Target, UPF0122 protein PPSC2_09710: MSQENRLEKTNRINRLFDFYEPLLTEKQQMFLKYYFHDDFSLGEIASEFQISRQAVYEHIKRAEQVLEMYEEKLGLLSKHERRIQDLEELNATLYDAFGKVGKPDKDTLQHVQQIVNRLQEL

Starting nanobody: QVQLVESGGGLVQAGGSLRLSCAASGRTRSIYATGWFRQAPGKEREFVAVVNYDEDRIDYAHSVKGRFTISRDNAKNTVYLQMNSLKPEDTAVYYCAVIGPRLWRGILAYWGQGTQVTVSS

The predicted pose of the binder on its target:
Amino acid sequence: MSQENRLEKTNRINRLFDFYEPLLTEKQQMFLKYYFHDDFSLGEIASEFQISRQAVYEHIKRAEQVLEMYEEKLGLLSKHERRIQDLEELNATLYDAFGKVGKPDKDTLQHVQQIVNRLQEL
Amino acid sequence: QVQLVESGGGLVQAGGSLRLSCAASGRTRSIYATGWFRQAPGKEREFVAVVNYDEDRIDYAHSVKGRFTISRDNAKNTVYLQMNSLKPEDTAVYYCAVIGPRLWRGILAYWGQGTQVTVSS
């Protein structure tokens, strides 16, 4: 796997982990955190848990597969990312609409921006 | 807060059937999905079935597809798991979980206490 593909996979797993962590077991959470968040090597994790490097690798691969399975079953990350894209598009459209007619009321623009920010928190 | 009351577990002979219930109370707005999970002795908790409320999409673990059916009753805020053709391998503590939004991003999961299902050979 090329370095670019490894980076893309790591970014995807981190997004899945941030989203689905509450559904993982403590063991799955721990291995993913050590490897993807804390940048521990397979050997360092193996030493910490007193298991083989191959066993660590298998735990990590299984946890990755569980994350992908949750996204397959629930689709919540893709929906979240679409919602964020839609909110960004809405914000840009509102800015264009008010900015094109001169100097819009600053308080109105701030209020709209605050509403967009609250929707992104959903 | 969402509170979950699970029921319907018990002892059953192989080939038999059980129906699990998960009744939710409290704040039920902004629920994405309700799912069933199970944990057999000495094993990690695993996914069994889910209903996604946005699309009414239902999905199952491969090991239970065709034998288990998830359904919901919105009037009662209750999700059911009908388990047919039970096998000893289905023996586990069964948990329901309600899945909803977290403040910025991600999910929160609210878990029930679990109900024991034992399938004798």

The site is mostly helical. The binder's CDR3 and framework cover a hydrophobic stretch at target F19, Y20, P22 and L23, while CDR1, CDR2 and the framework meet target M69 to K79. Numbering is sequential along each chain, without an antibody scheme. All structures and outcomes here are computed predictions, unverified by experiment.

## Round 1

Predicted binding after Y32→R + R57→G is far worse than that of the starting design. In CDR1, arginine gives up tyrosine's packing on target L76 for a hydrogen bond to the target's L122 backbone. In CDR2, glycine cannot replace arginine's bonds to the backbone of target E72 and K73.

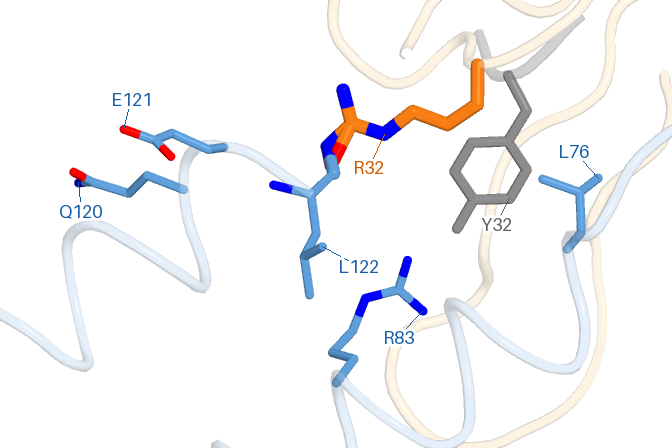
Y32→R near target L76, R83 and L122, with the old side chain gray, the new one orange and target residues blue. Each close-up shows one of several predicted models, with close polar atoms joined by dashes; only those that persist from model to model count as bonds in the text.

## Round 2

According to the prediction, the D54→Y + I107→V variant binds worse than the running best. CDR2's salt bridge to target K79 becomes aromatic packing on L76 and K79. In CDR3, the shorter valine keeps a backbone bond to target F19 but no longer reaches Y20 or L23.

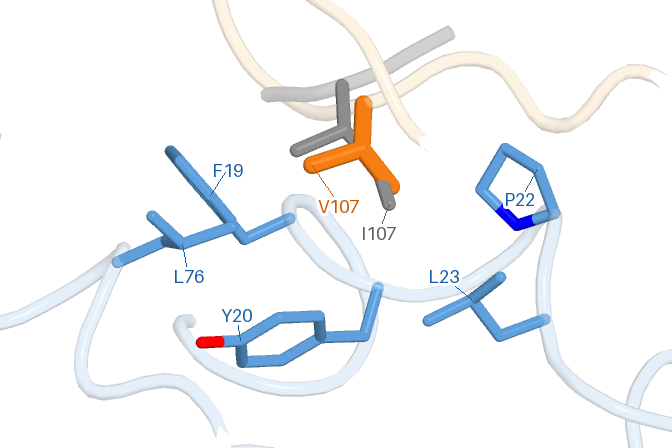
I107→V with target F19, Y20, P22 and L23.

## Round 3

The model suggests that R102→P + L103→P leaves affinity lower than before. Neither original CDR3 residue makes much contact, and binder P103 and W104 now bond to target H80. The contacts do not explain the decline, though consecutive prolines may constrain the loop.

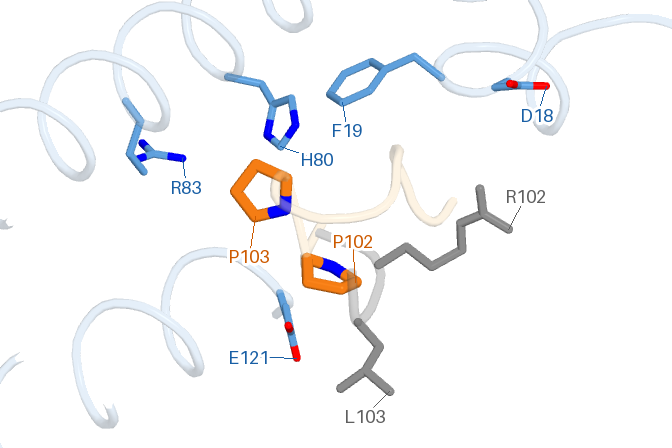
R102→P + L103→P near target D18, H80 and R83.

## Round 4

The Y32→G + L103→R + G106→K + I107→T variant is predicted to be the weaker binder. Glycine loses target L76, and the new CDR3 charges find no firm partner. Small, polar threonine holds only target F19, probably a poor match for the hydrophobic stretch that isoleucine covers.

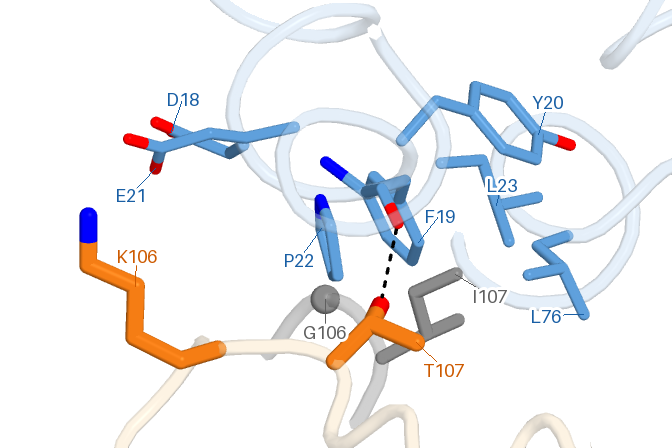
I107→T + G106→K with target D18, F19, E21 and L23.

## Round 5

Modelled binding after Y32→R + P101→I + R105→D + G106→T is far worse than that of the running best. No reliable pose emerges, so causes are uncertain. In CDR3, R105→D puts an acid where arginine pairs with target D18, which could cause repulsion.

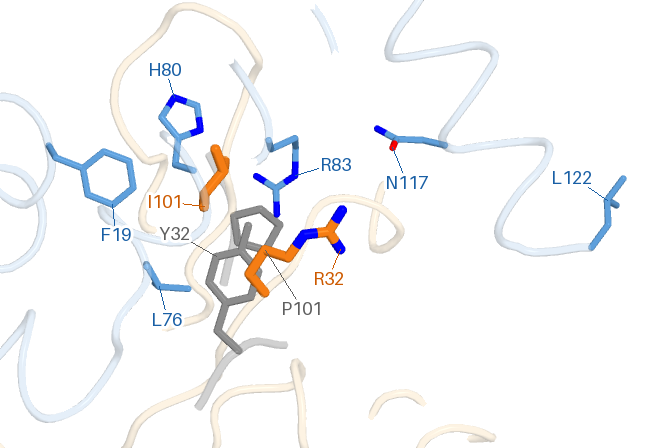
Y32→R + P101→I near target F19, L76 and H80.

## Round 6

The Y32→E + R105→Q + G106→F + A109→K variant is predicted to bind far worse, and its placement is uncertain. It removes the charge that pairs with target D18 and puts large CDR3 side chains beside target F19 and P22. No single mutation can be blamed.

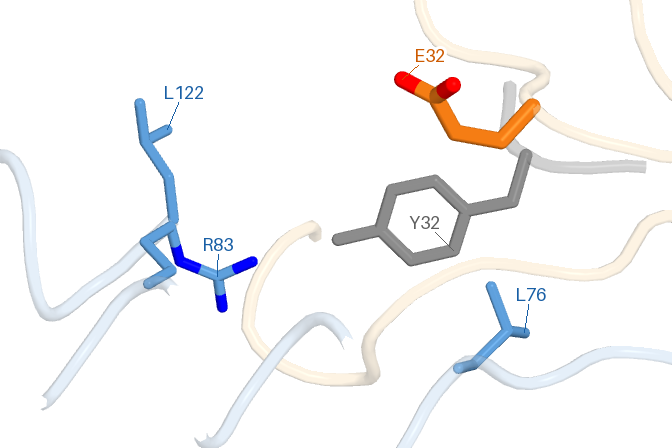
Y32→E laid onto the earlier design's pose, with target L76, R83 and L122.

## Round 7

The model suggests that V50→Y + R102→Q + L103→N + G106→V leaves affinity much lower, with no dependable pose. CDR2's V50 rests against target L74, where tyrosine may be too bulky. The replaced CDR3 residues have little direct contact to lose.

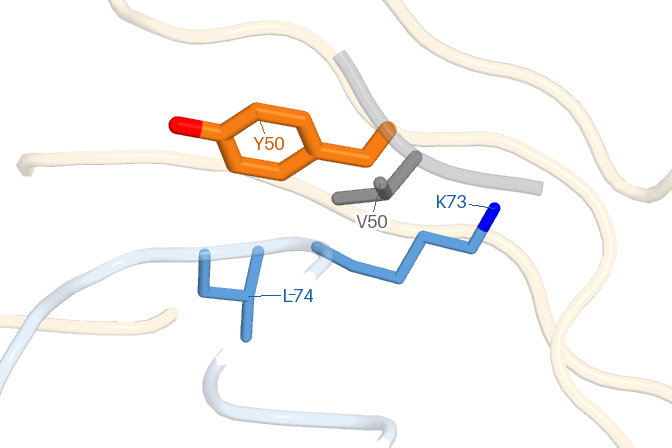
V50→Y with target K73 and L74.

## Round 8

The Y32→I + V50→T + P101→Y + I107→F variant is expected to be a much weaker binder. The model cannot settle on a pose. The mutations alter the side chains meeting target L76, L74 and the F19 stretch all at once, so their effects cannot be separated.

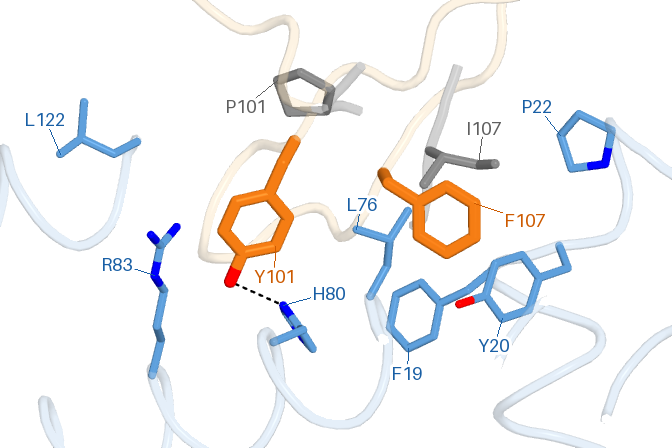
I107→F + P101→Y near target F19, Y20, P22 and H80.

## Round 9

Computed binding after A33→K + A109→W is far worse than that of the running best, again without a trustworthy pose. CDR1's A33 grazes target L74 and CDR3's A109 sits against target P22. These spaces may be too tight for lysine or tryptophan.

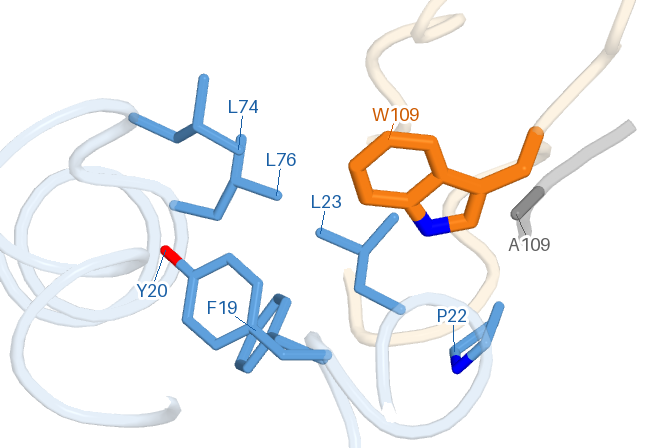
A109→W near target F19, P22 and L23.

## Round 10

According to the prediction, the E55→R + W104→R variant binds better than the running best. Neither original residue has a steady contact. CDR2's R55 now bonds to the backbone of target E72, while CDR3's R104 brushes target E121 and L122. Both arginines lie near target acids, so charge complementarity may help. Both mutations carry forward.

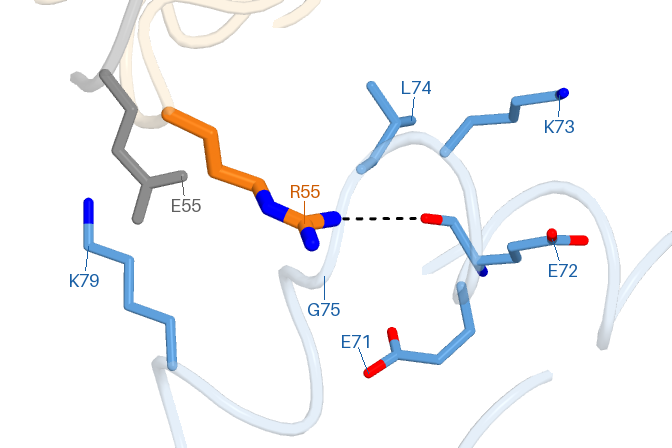
E55→R with target E71, E72 and K73.

## Round 11

The model suggests that R102→Y + I107→L leaves affinity far lower than before. Tyrosine loses the bond that R102 makes to the target's D18 backbone in the running best. Leucine keeps isoleucine's contacts and adds target L76, so suspicion falls more on the tyrosine, although neither is tested alone.

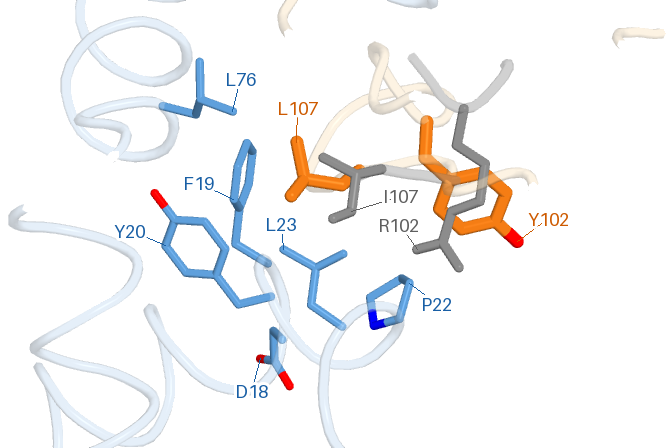
I107→L + R102→Y with target D18, F19, L23 and L76.

## Round 12

The Y32→E + P101→V + L103→I + I107→L variant is predicted to be the stronger binder, in a shifted pose. E32 keeps contact with target L76 and adds salt bridges to K79 and R83. V101 packs against target F19, L76 and H80, where proline had no steady contact. I103 settles on target R83, L87 and Q120. L107 still covers the hydrophobic stretch, though without the backbone bond to target F19.

Binder R104 now engages target Q120 and E121, while binder R55 loses its backbone bond. Wider hydrophobic coverage and matched charges plausibly explain the gain. Y32→E and I107→L each appeared in a poorer variant earlier, so the credit goes to the combination, which becomes the running best.

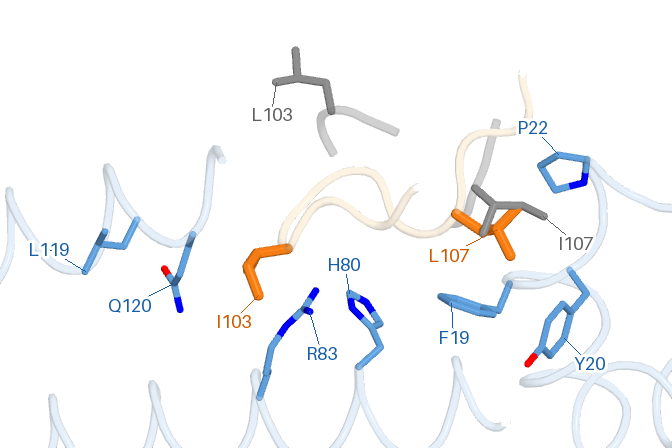
I107→L + L103→I with target F19, P22, R83 and Q120.

## Round 13

Predicted binding after R57→G + I99→T + R104→S + L107→P is far worse than that of the running best, with no credible pose. The mutations remove arginines that bond to target K73, Q120 and E121, and shrink both of the aliphatic side chains at 99 and 107 that cover target L23.

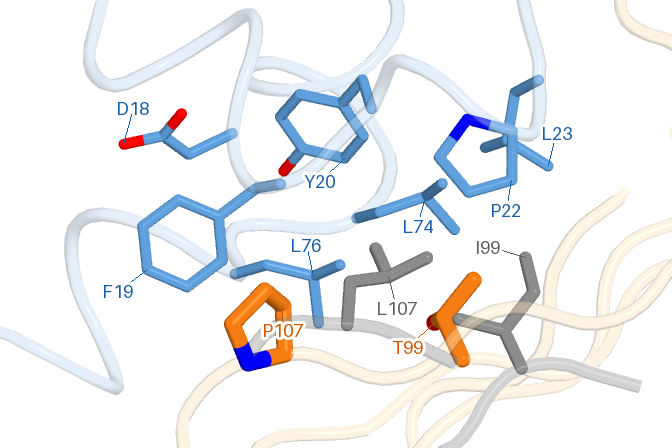
L107→P + I99→T near target F19, P22 and L23.

## Round 14

The N52→P + I99→V variant is modelled to bind worse than the running best. Valine in CDR3 still touches target L23, but proline in CDR2 cannot donate asparagine's hydrogen bond to the target's L74 backbone. That lost bond is the likelier cause.

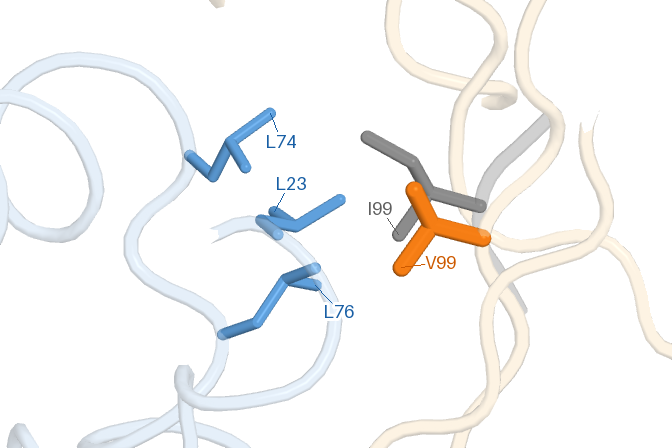
I99→V with target L23, L74 and L76.

## Round 15

The model suggests that V101→K + I103→L leaves affinity much lower. Lysine leaves target F19, L76 and H80 to bond with the L122 backbone, and leucine only skims the helix around target R83. Binder R104 also loses its salt bridge. Compact, β-branched side chains may fit here best.

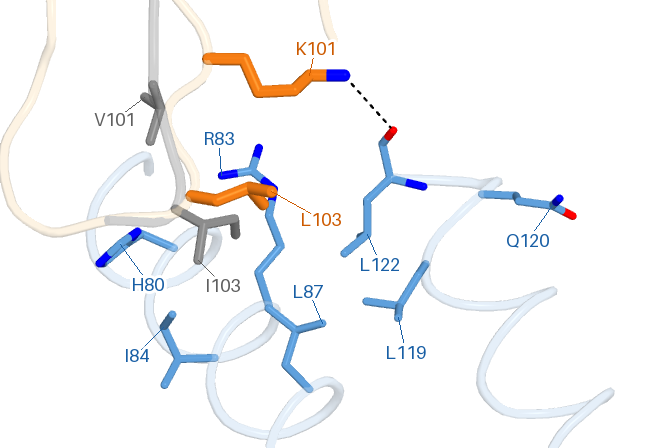
I103→L + V101→K near target H80, R83, L87 and L122.

## Round 16

The V50→I + D59→R + I103→E + A109→I variant is expected to be a far weaker binder. CDR2's R59 replaces a salt bridge to target K73 with like charges. E103 makes new contacts but leaves target L87. The isoleucines preserve or extend packing, yet framework contacts with target T25, K27 and Y70 are lost.

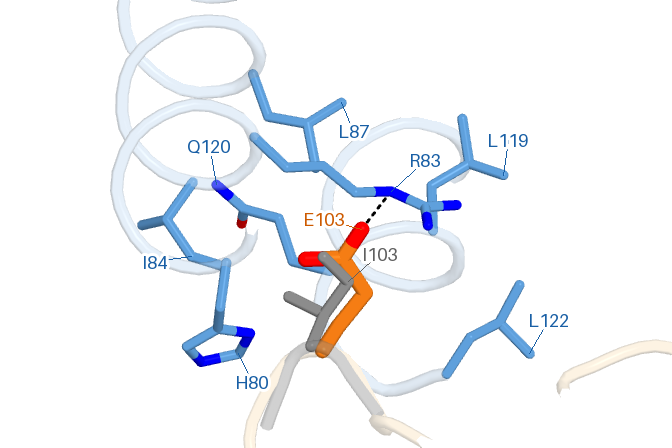
I103→E with target H80, R83, I84 and L122.

## Round 17

Computed binding after N52→S + A109→I is worse than that of the running best. Isoleucine adds target L23 to alanine's contact with P22, but the shorter serine loses the bond to the target's L74 backbone. As in round 14, this suggests that the asparagine matters.

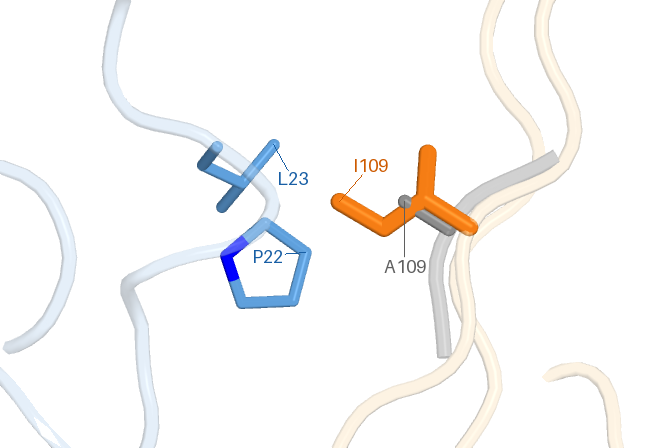
A109→I with target P22 and L23.

## Round 18

According to the prediction, the I99→L + R102→S variant binds about as well as the running best. Leucine keeps target L23 and adds L74, while serine gives up target L122. Binder R104 loses its bond to target Q120, and binder L107 its contact with target P22. Gains and losses may cancel, and neither mutation is kept.

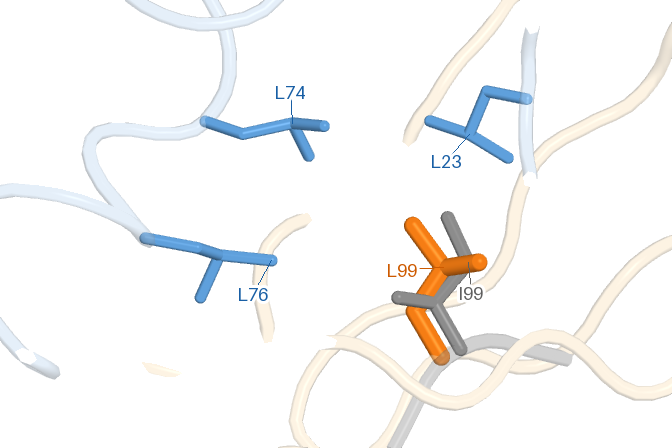
I99→L with target L23, L74 and L76.

## Final design

The best design overall comes from round 12. It carries Y32→E + E55→R + P101→V + L103→I + W104→R + I107→L and is predicted to bind better than the start, with a confidently modelled interface.

Final sequence: QVQLVESGGGLVQAGGSLRLSCAASGRTRSIEATGWFRQAPGKEREFVAVVNYDRDRIDYAHSVKGRFTISRDNAKNTVYLQMNSLKPEDTAVYYCAVIGVRIRRGLLAYWGQGTQVTVSS

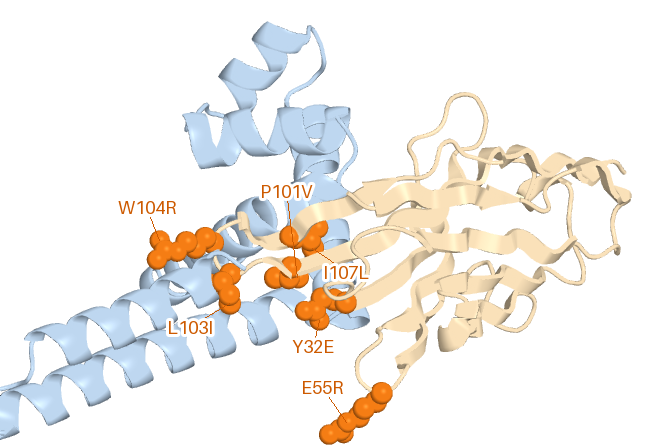
The final complex, with the target pale blue, the binder pale orange and side chains that differ from the start as orange spheres.

## What the target favors

The predictions favor aliphatic CDR3 side chains: leucine or isoleucine at binder 107 and 99 over the target's F19 to L23 stretch, valine at 101 against target L76 and H80, and isoleucine at 103 against target R83 and L87. Framework F37, F47 and W111 supply aromatic packing, while binder E44 and R45 hydrogen-bond to the target's L23 to T25 segment.

Around this core they favor matched charges: binder E32 with target K79 and R83, binder D59 with target K73, and binder R104 with target E121. Binder N52 and R57 appear worth keeping for their bonds to the target backbone.

They disfavor variants with bulky residues at binder 33, 50 or 109, small or polar ones at 107, or basic ones at 32, 59 or 101. Every mutation was tested alongside others, so these preferences are inferences from combinations.